Designing a nanobody against a NifU domain protein

A loop phenylalanine, lying just ahead of a helix, marks the binding site on this target, the NIF system FeS cluster assembly NifU C-terminal domain-containing protein from Bacillota. All structures and binding outcomes here are computed, not measured.

Target sequence: MKEKVLKVMEEIIRPQLAKHYGDISLVDVKDNVVYVKLLGACSGCPSARFTIEDVVLASLQNEIPSIEKVELVQEVSSELLDMAKKILRKGE

Starting nanobody: QLQLVESGGGLVQAGGSMRLSCAASRNIANDILGWHRQAPGKQRELVAKIINKRIDYADSVKGRFTISRDNTKNTVYLQMNSLKVEDTAVYYCAAFDVYTFEDYWGQGTQVTVSS

Numbering is sequential along each chain, not by an antibody scheme. Each trial changes the baseline, the best binder so far. CDR1, CDR2 and CDR3 are its binding loops.

Problem 1. Do Ile32Phe and Phe96Trp hurt binding?

Solution. Yes, predicted binding suffers greatly, so the baseline stays. Binder Ile32 in CDR1 and Phe96 in CDR3 both rest against target Phe50 and Val55. Enlarging both may crowd this shared patch, but no reliable complex emerges to show it.

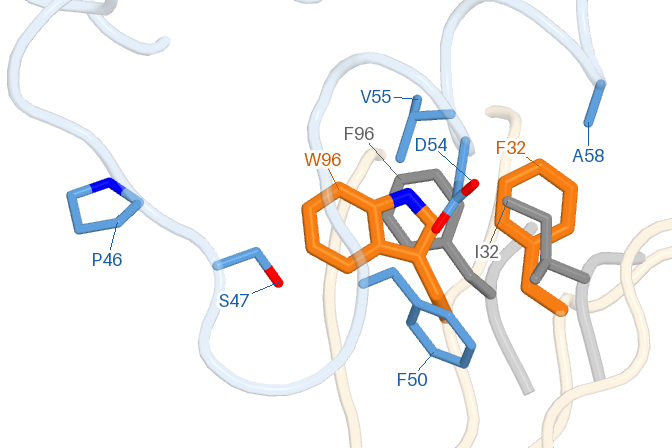
Ile32Phe and Phe96Trp appear with old side chains gray, new ones orange, and target residues, including Phe50 and Val55, blue. The close-ups each come from a single predicted structure, whose polar contacts are dashed; some don't hold up in repeat predictions, and the text doesn't count them.

Problem 2. How do Phe96Ile and Val98Asn affect the favorability of binding?

Solution. It drops sharply in the prediction, leaving the binder's placement uncertain. In the baseline, these CDR3 residues cover target Pro46, Ser47, Phe50, Val55, Ala58 and Ser59. Removing a ring while adding a polar amide probably weakens that cover.

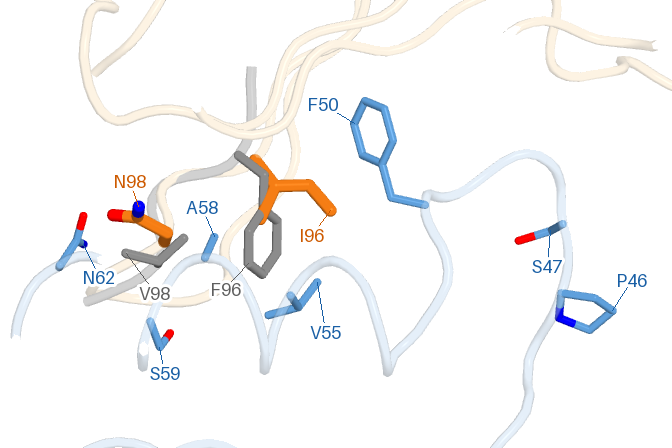
Phe96Ile and Val98Asn are shown with target Phe50, Val55 and Ala58.

Problem 3. Does binding survive Ile51Ala and Phe96Val intact?

Solution. No, it is predicted to weaken. Binder position 51, in CDR2, lets go of target Asp54, Leu57 and Ala58, while position 96 keeps Phe50 and Val55 but loses Pro46 and Ser47. Either shortening could be responsible.

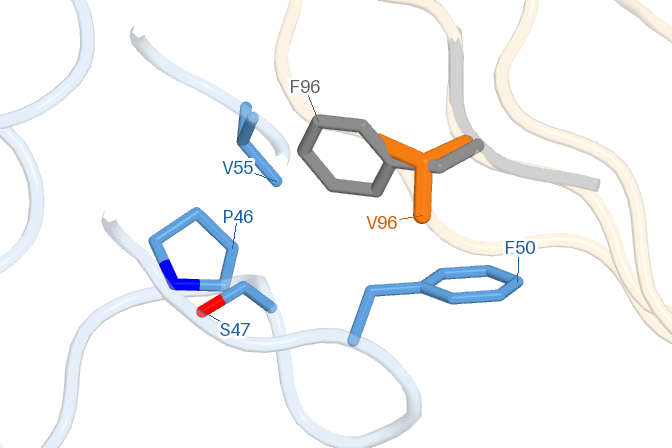
Phe96Val is shown with target Pro46, Ser47, Phe50 and Val55.

Problem 4. Would ordering Leu33Tyr with Ile51Leu cost any binding?

Solution. Yes, modelled binding suffers. Binder position 33, in CDR1, only grazes target Phe50 either way, and Leu51 meets the same helix residues as isoleucine did. The contacts offer no clear explanation.

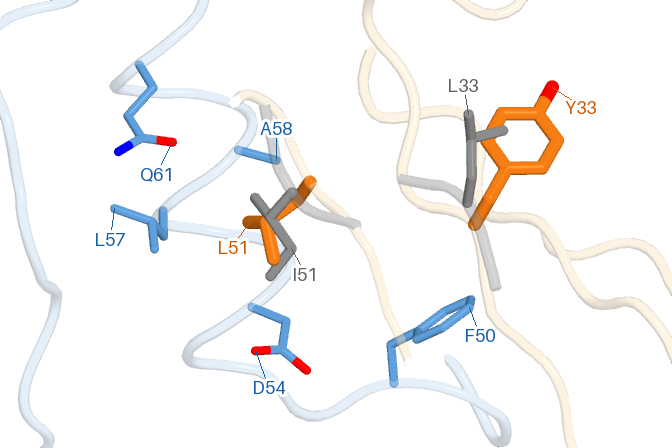
Leu33Tyr and Ile51Leu appear with target Phe50, Asp54 and Leu57.

Problem 5. What do Ile32Met and Asp103Arg do to the favorability of binding?

Solution. Computed favorability falls steeply, and no dependable pose forms. Binder Asp103, in CDR3, had a hydrogen bond to target Ser47 and a salt bridge to Arg49. Arginine might repel that partner, or flexible methionine might fit target Phe50 and Val55 less well than isoleucine.

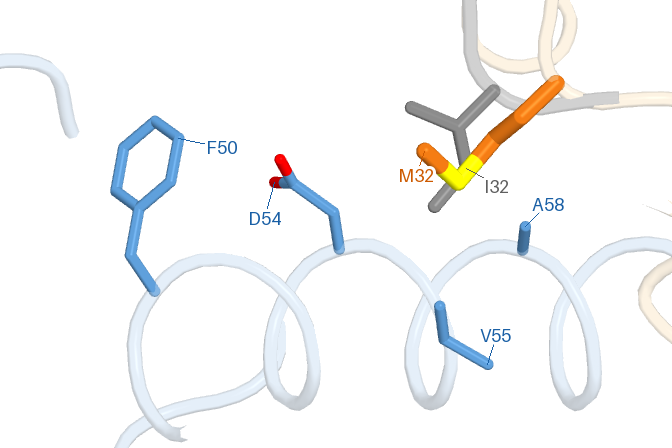
Ile32Met is drawn with target Phe50, Asp54, Val55 and Ala58.

Problem 6. Is binding preserved with Thr100Asp and Asp103Thr?

Solution. Yes, predicted binding is about the same, and the baseline stays. Binder position 100, in CDR3, still only brushes target Gln16. Thr103 gives up the bonds to target Ser47 and Arg49, which suggests they are dispensable.

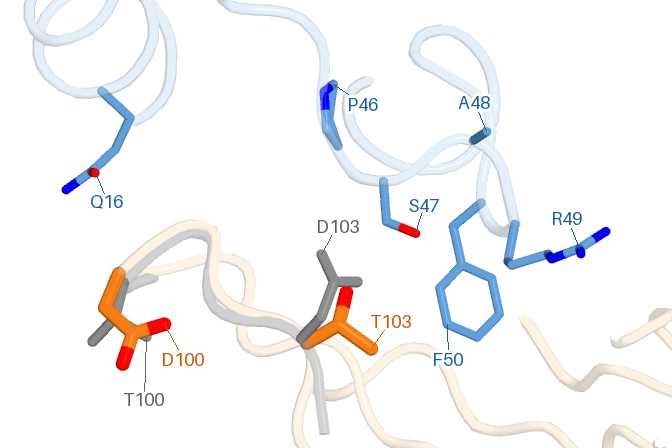
Thr100Asp and Asp103Thr appear with target Gln16, Ser47 and Arg49.

Problem 7. Do Ile51Val and Lys53Arg harm binding?

Solution. No, they are predicted to help, and both enter the baseline. Binder Val51 retains contact with target Asp54, Leu57 and Ala58. In CDR2, Lys53 had no lasting partner, whereas Arg53 donates hydrogen bonds to the target backbone at Pro65 and Ile67, a job suited to its broad guanidinium group. Binder Asn52 also gains a hydrogen bond to target Asn62, and binder Arg54 a salt bridge to target Asp54. The credit belongs to the pair.

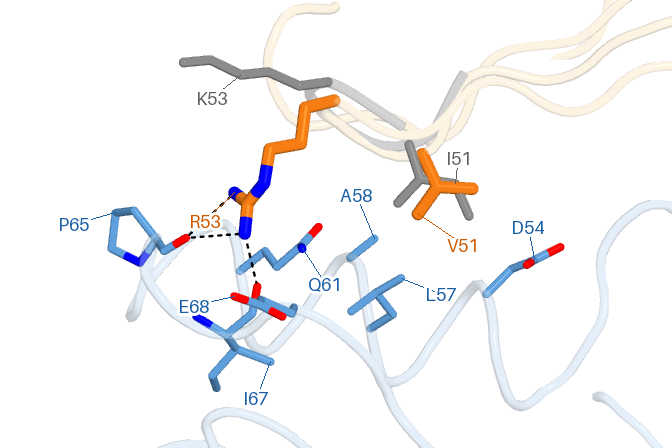
Ile51Val and Lys53Arg are shown with target Leu57, Pro65 and Ile67.

Problem 8. How does the favorability of binding respond to Phe101Val?

Solution. It goes down in the prediction. The binder's CDR3 ring lay against target Ile13, Gln16, Leu17, Pro46 and Val55. Valine meets Gln16, His20 and Tyr21 instead, apparently leaving a hydrophobic hollow unfilled.

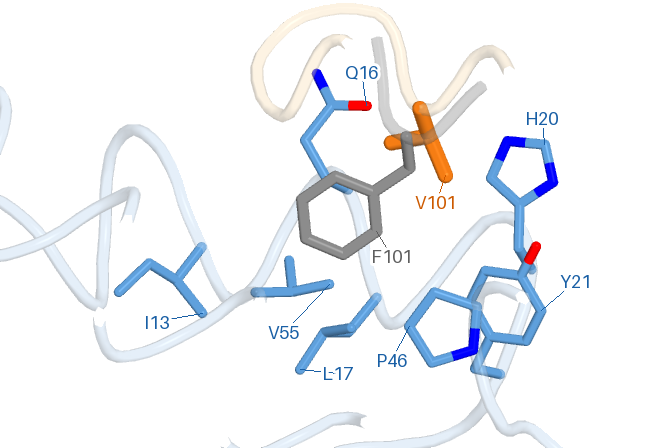
Phe101Val appears with target Gln16, Leu17, His20 and Val55.

Problem 9. Does binding come through Thr100Phe intact?

Solution. Yes, modelled binding is essentially unchanged, and the change is not kept. Both side chains merely skim target Gln16, so the extra hydrophobic surface seems to find little to cover.

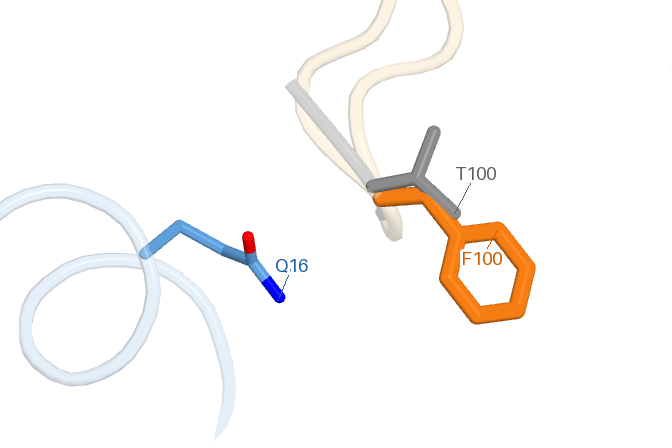
Thr100Phe is drawn with target Gln16.

Problem 10. Is there a binding penalty for Ala94Phe with Val98Gln?

Solution. Yes, a large one is predicted, with no trustworthy complex. In the baseline's CDR3, Ala94 touches target Phe50 and Val98 touches target Ser59. A ring may not fit where a methyl group sat, though the longer, polar glutamine could also matter.

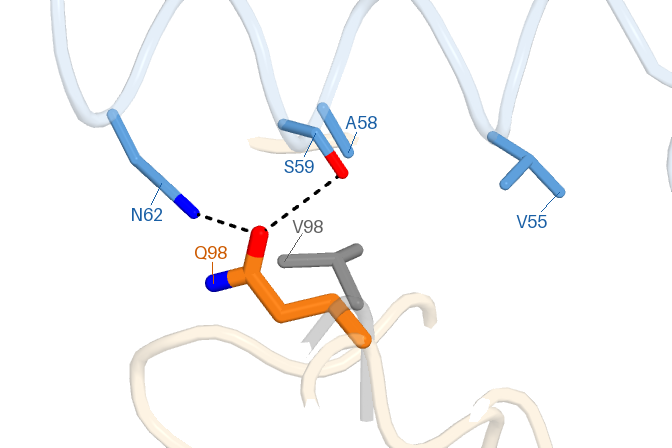
Val98Gln is shown with target Val55, Ala58, Ser59 and Asn62.

Problem 11. How does Val51Phe affect the favorability of binding?

Solution. Predicted favorability plunges. Of valine's target partners, phenylalanine keeps Ala58 but loses Asp54 and Leu57. Binder Asn52 and Arg53 lose hydrogen bonds to target Asn62 and Pro65, respectively, as though the ring pries CDR2 off the helix.

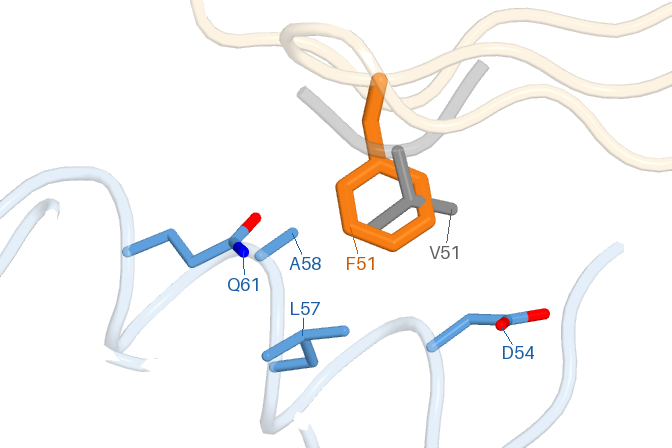
Val51Phe appears with target Asp54, Leu57 and Ala58.

Problem 12. Does binding remain intact after Asn30Ala and Arg53Ser?

Solution. No, it is expected to weaken. Binder Ala30, in CDR1, keeps the backbone hydrogen bond to target Asn62 but no longer nestles against it. Ser53 loses the bonds to target Pro65 and Ile67, presumably being too short to reach.

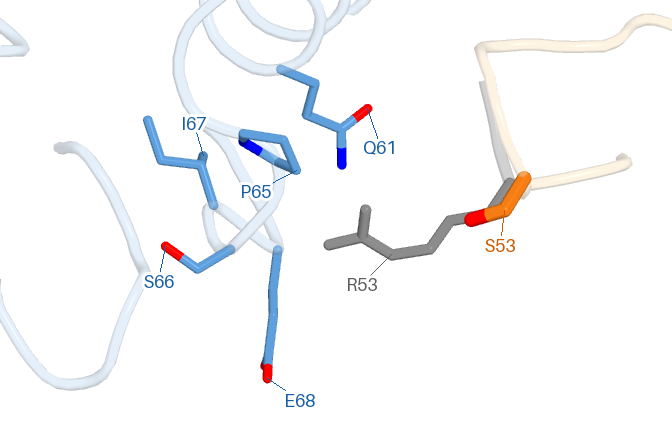
Arg53Ser is drawn with target Pro65, Ile67 and Glu68.

Problem 13. Does Phe101Trp hurt binding?

Solution. No, predicted binding improves, and Trp101 joins the baseline. It keeps target Gln16, Leu17, Pro46 and Val55, trading Ile13 for His20 and Ile52. The larger ring probably fills the hollow better, consistent with valine faring worse than phenylalanine.

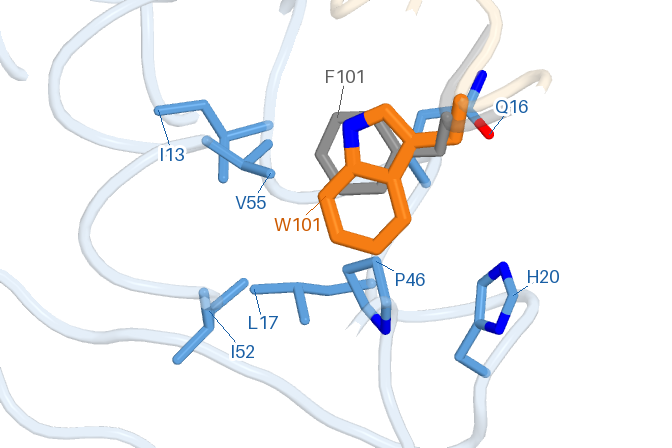
Phe101Trp is shown with target Leu17, His20, Pro46 and Ile52.

Problem 14. What happens to the favorability of binding with Lys49Phe?

Solution. It falls a long way in the prediction. Binder Lys49, in CDR2, leans on target Phe50 and forms a salt bridge with target Asp54. Phenylalanine keeps only the packing, and binder Ile32 and Val51 also lose touch with that aspartate. The charge pair likely anchors this region.

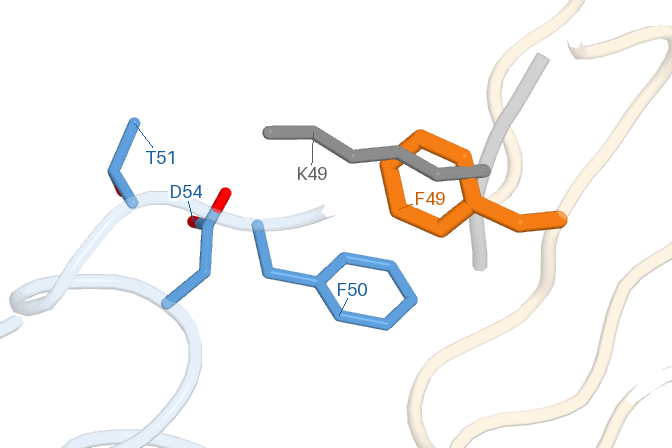
Lys49Phe appears with target Phe50, Thr51 and Asp54.

Problem 15. Does binding survive Val51Ile and Val98Ile intact?

Solution. No, computed binding weakens greatly. Binder Ile51 keeps valine's partners, while position 98 goes from glancing contacts to pressing on target Ala58 and Asn62. Binder Asn30 and Asn52 lose their hydrogen bonds to that asparagine, although Tyr99 gains one. Added bulk may shift the loops, but neither change is isolated.

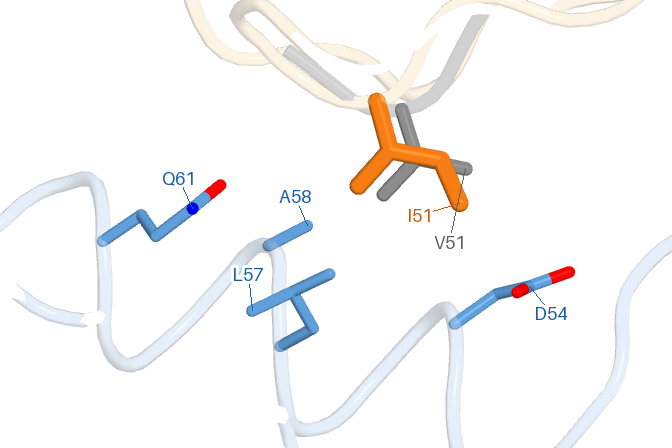
Val51Ile is drawn with target Asp54, Leu57 and Ala58.

Problem 16. Would Leu33Met with Arg53Val set binding back?

Solution. Yes, predicted binding suffers. Binder position 33 still scarcely reaches target Phe50, while Val53 loses the hydrogen bonds to target Pro65 and Ile67. That loss is the likelier cause, echoing the trial with serine.

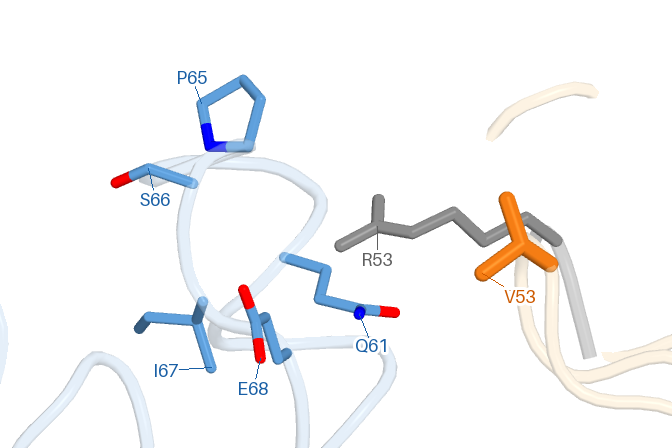
Arg53Val is shown with target Pro65, Ile67 and Glu68.

Problem 17. How do Asn30Lys and Asp103His affect the favorability of binding?

Solution. Predicted favorability rises, and both enter the baseline. Binder Lys30 holds target Asn62 as asparagine did, His103 gives up the salt bridge to target Arg49, and binder Tyr99 gains a hydrogen bond to Asn62. That bond may help, but the changed residues' own contacts do not explain the gain.

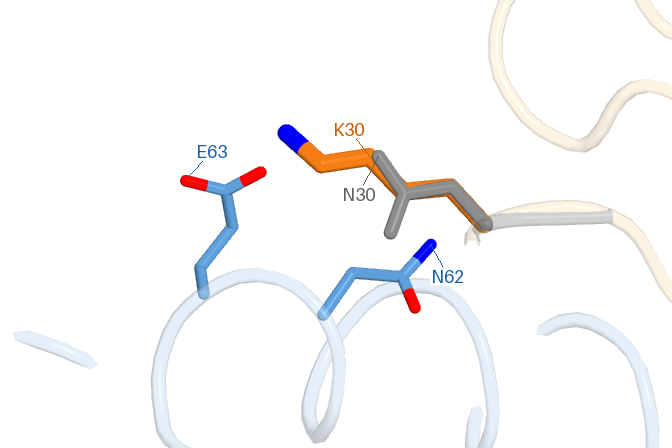
Asn30Lys appears with target Asn62 and Glu63.

Problem 18. Is binding preserved with Val98Glu and Tyr99Gly?

Solution. No, it is predicted to weaken severely. Binder Glu98 leaves target Val55 for Ala58 and Ser59, hydrogen bonding to the serine. Gly99 loses tyrosine's contact with target Ile12 and its hydrogen bonds to Gln16, Asn62 and Glu63. The missing ring, a looser CDR3 and the new charge could all contribute.

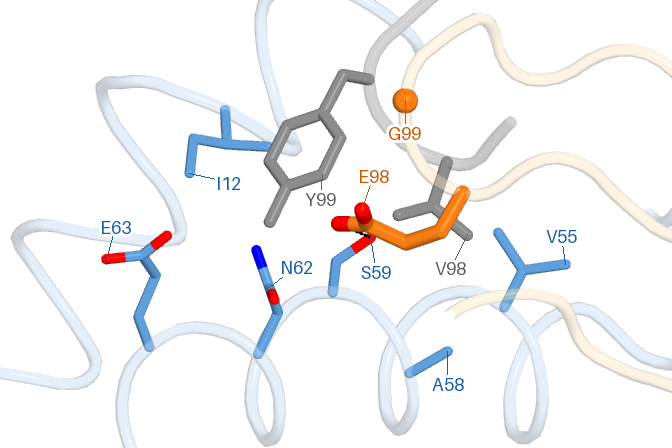
Val98Glu and Tyr99Gly are drawn with target Ile12, Ser59 and Glu63.

The best design comes from trial 17 and carries Asn30Lys, Ile51Val, Lys53Arg, Phe101Trp and Asp103His. It is predicted to bind far better than the start, with a confidently modelled interface.

Final sequence: QLQLVESGGGLVQAGGSMRLSCAASRNIAKDILGWHRQAPGKQRELVAKIVNRRIDYADSVKGRFTISRDNTKNTVYLQMNSLKVEDTAVYYCAAFDVYTWEHYWGQGTQVTVSS

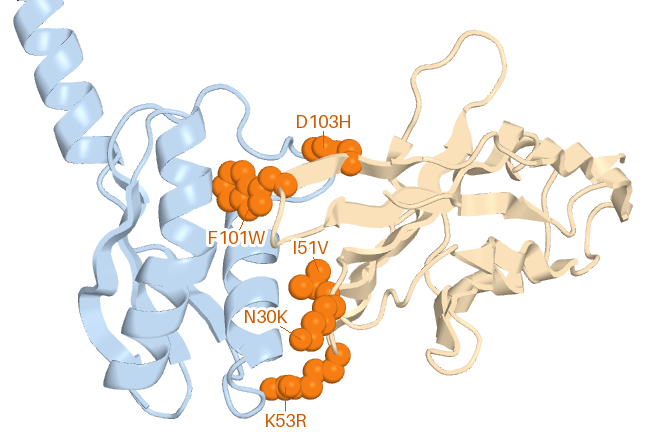
The whole final complex shows the target in pale blue and the binder in pale orange, with side chains that differ from the start as orange spheres.

The predictions favor a binder that covers the target's hydrophobic surface closely. That means tryptophan at binder position 101, against target Leu17, Pro46 and Ile52, and retaining Ile32 and Phe96 over target Phe50 and Val55. Compact valines suit binder positions 51 and 98, with Tyr99 spanning target Ile12 and Glu63. Evidence for positions 32, 96, 98 and 99 comes only from paired changes.

Around this core, the predictions favor binder Lys49 paired with target Asp54, binder Arg53 reaching the target backbone at Pro65 and Ile67, and hydrogen bonds to target Asn62. Binder position 100 is tolerant, and 103 need not be acidic. They disfavor a ring at binder position 51, shrinking 101 to valine, short side chains at 53, and trading the charge at 49 for a hydrophobic ring.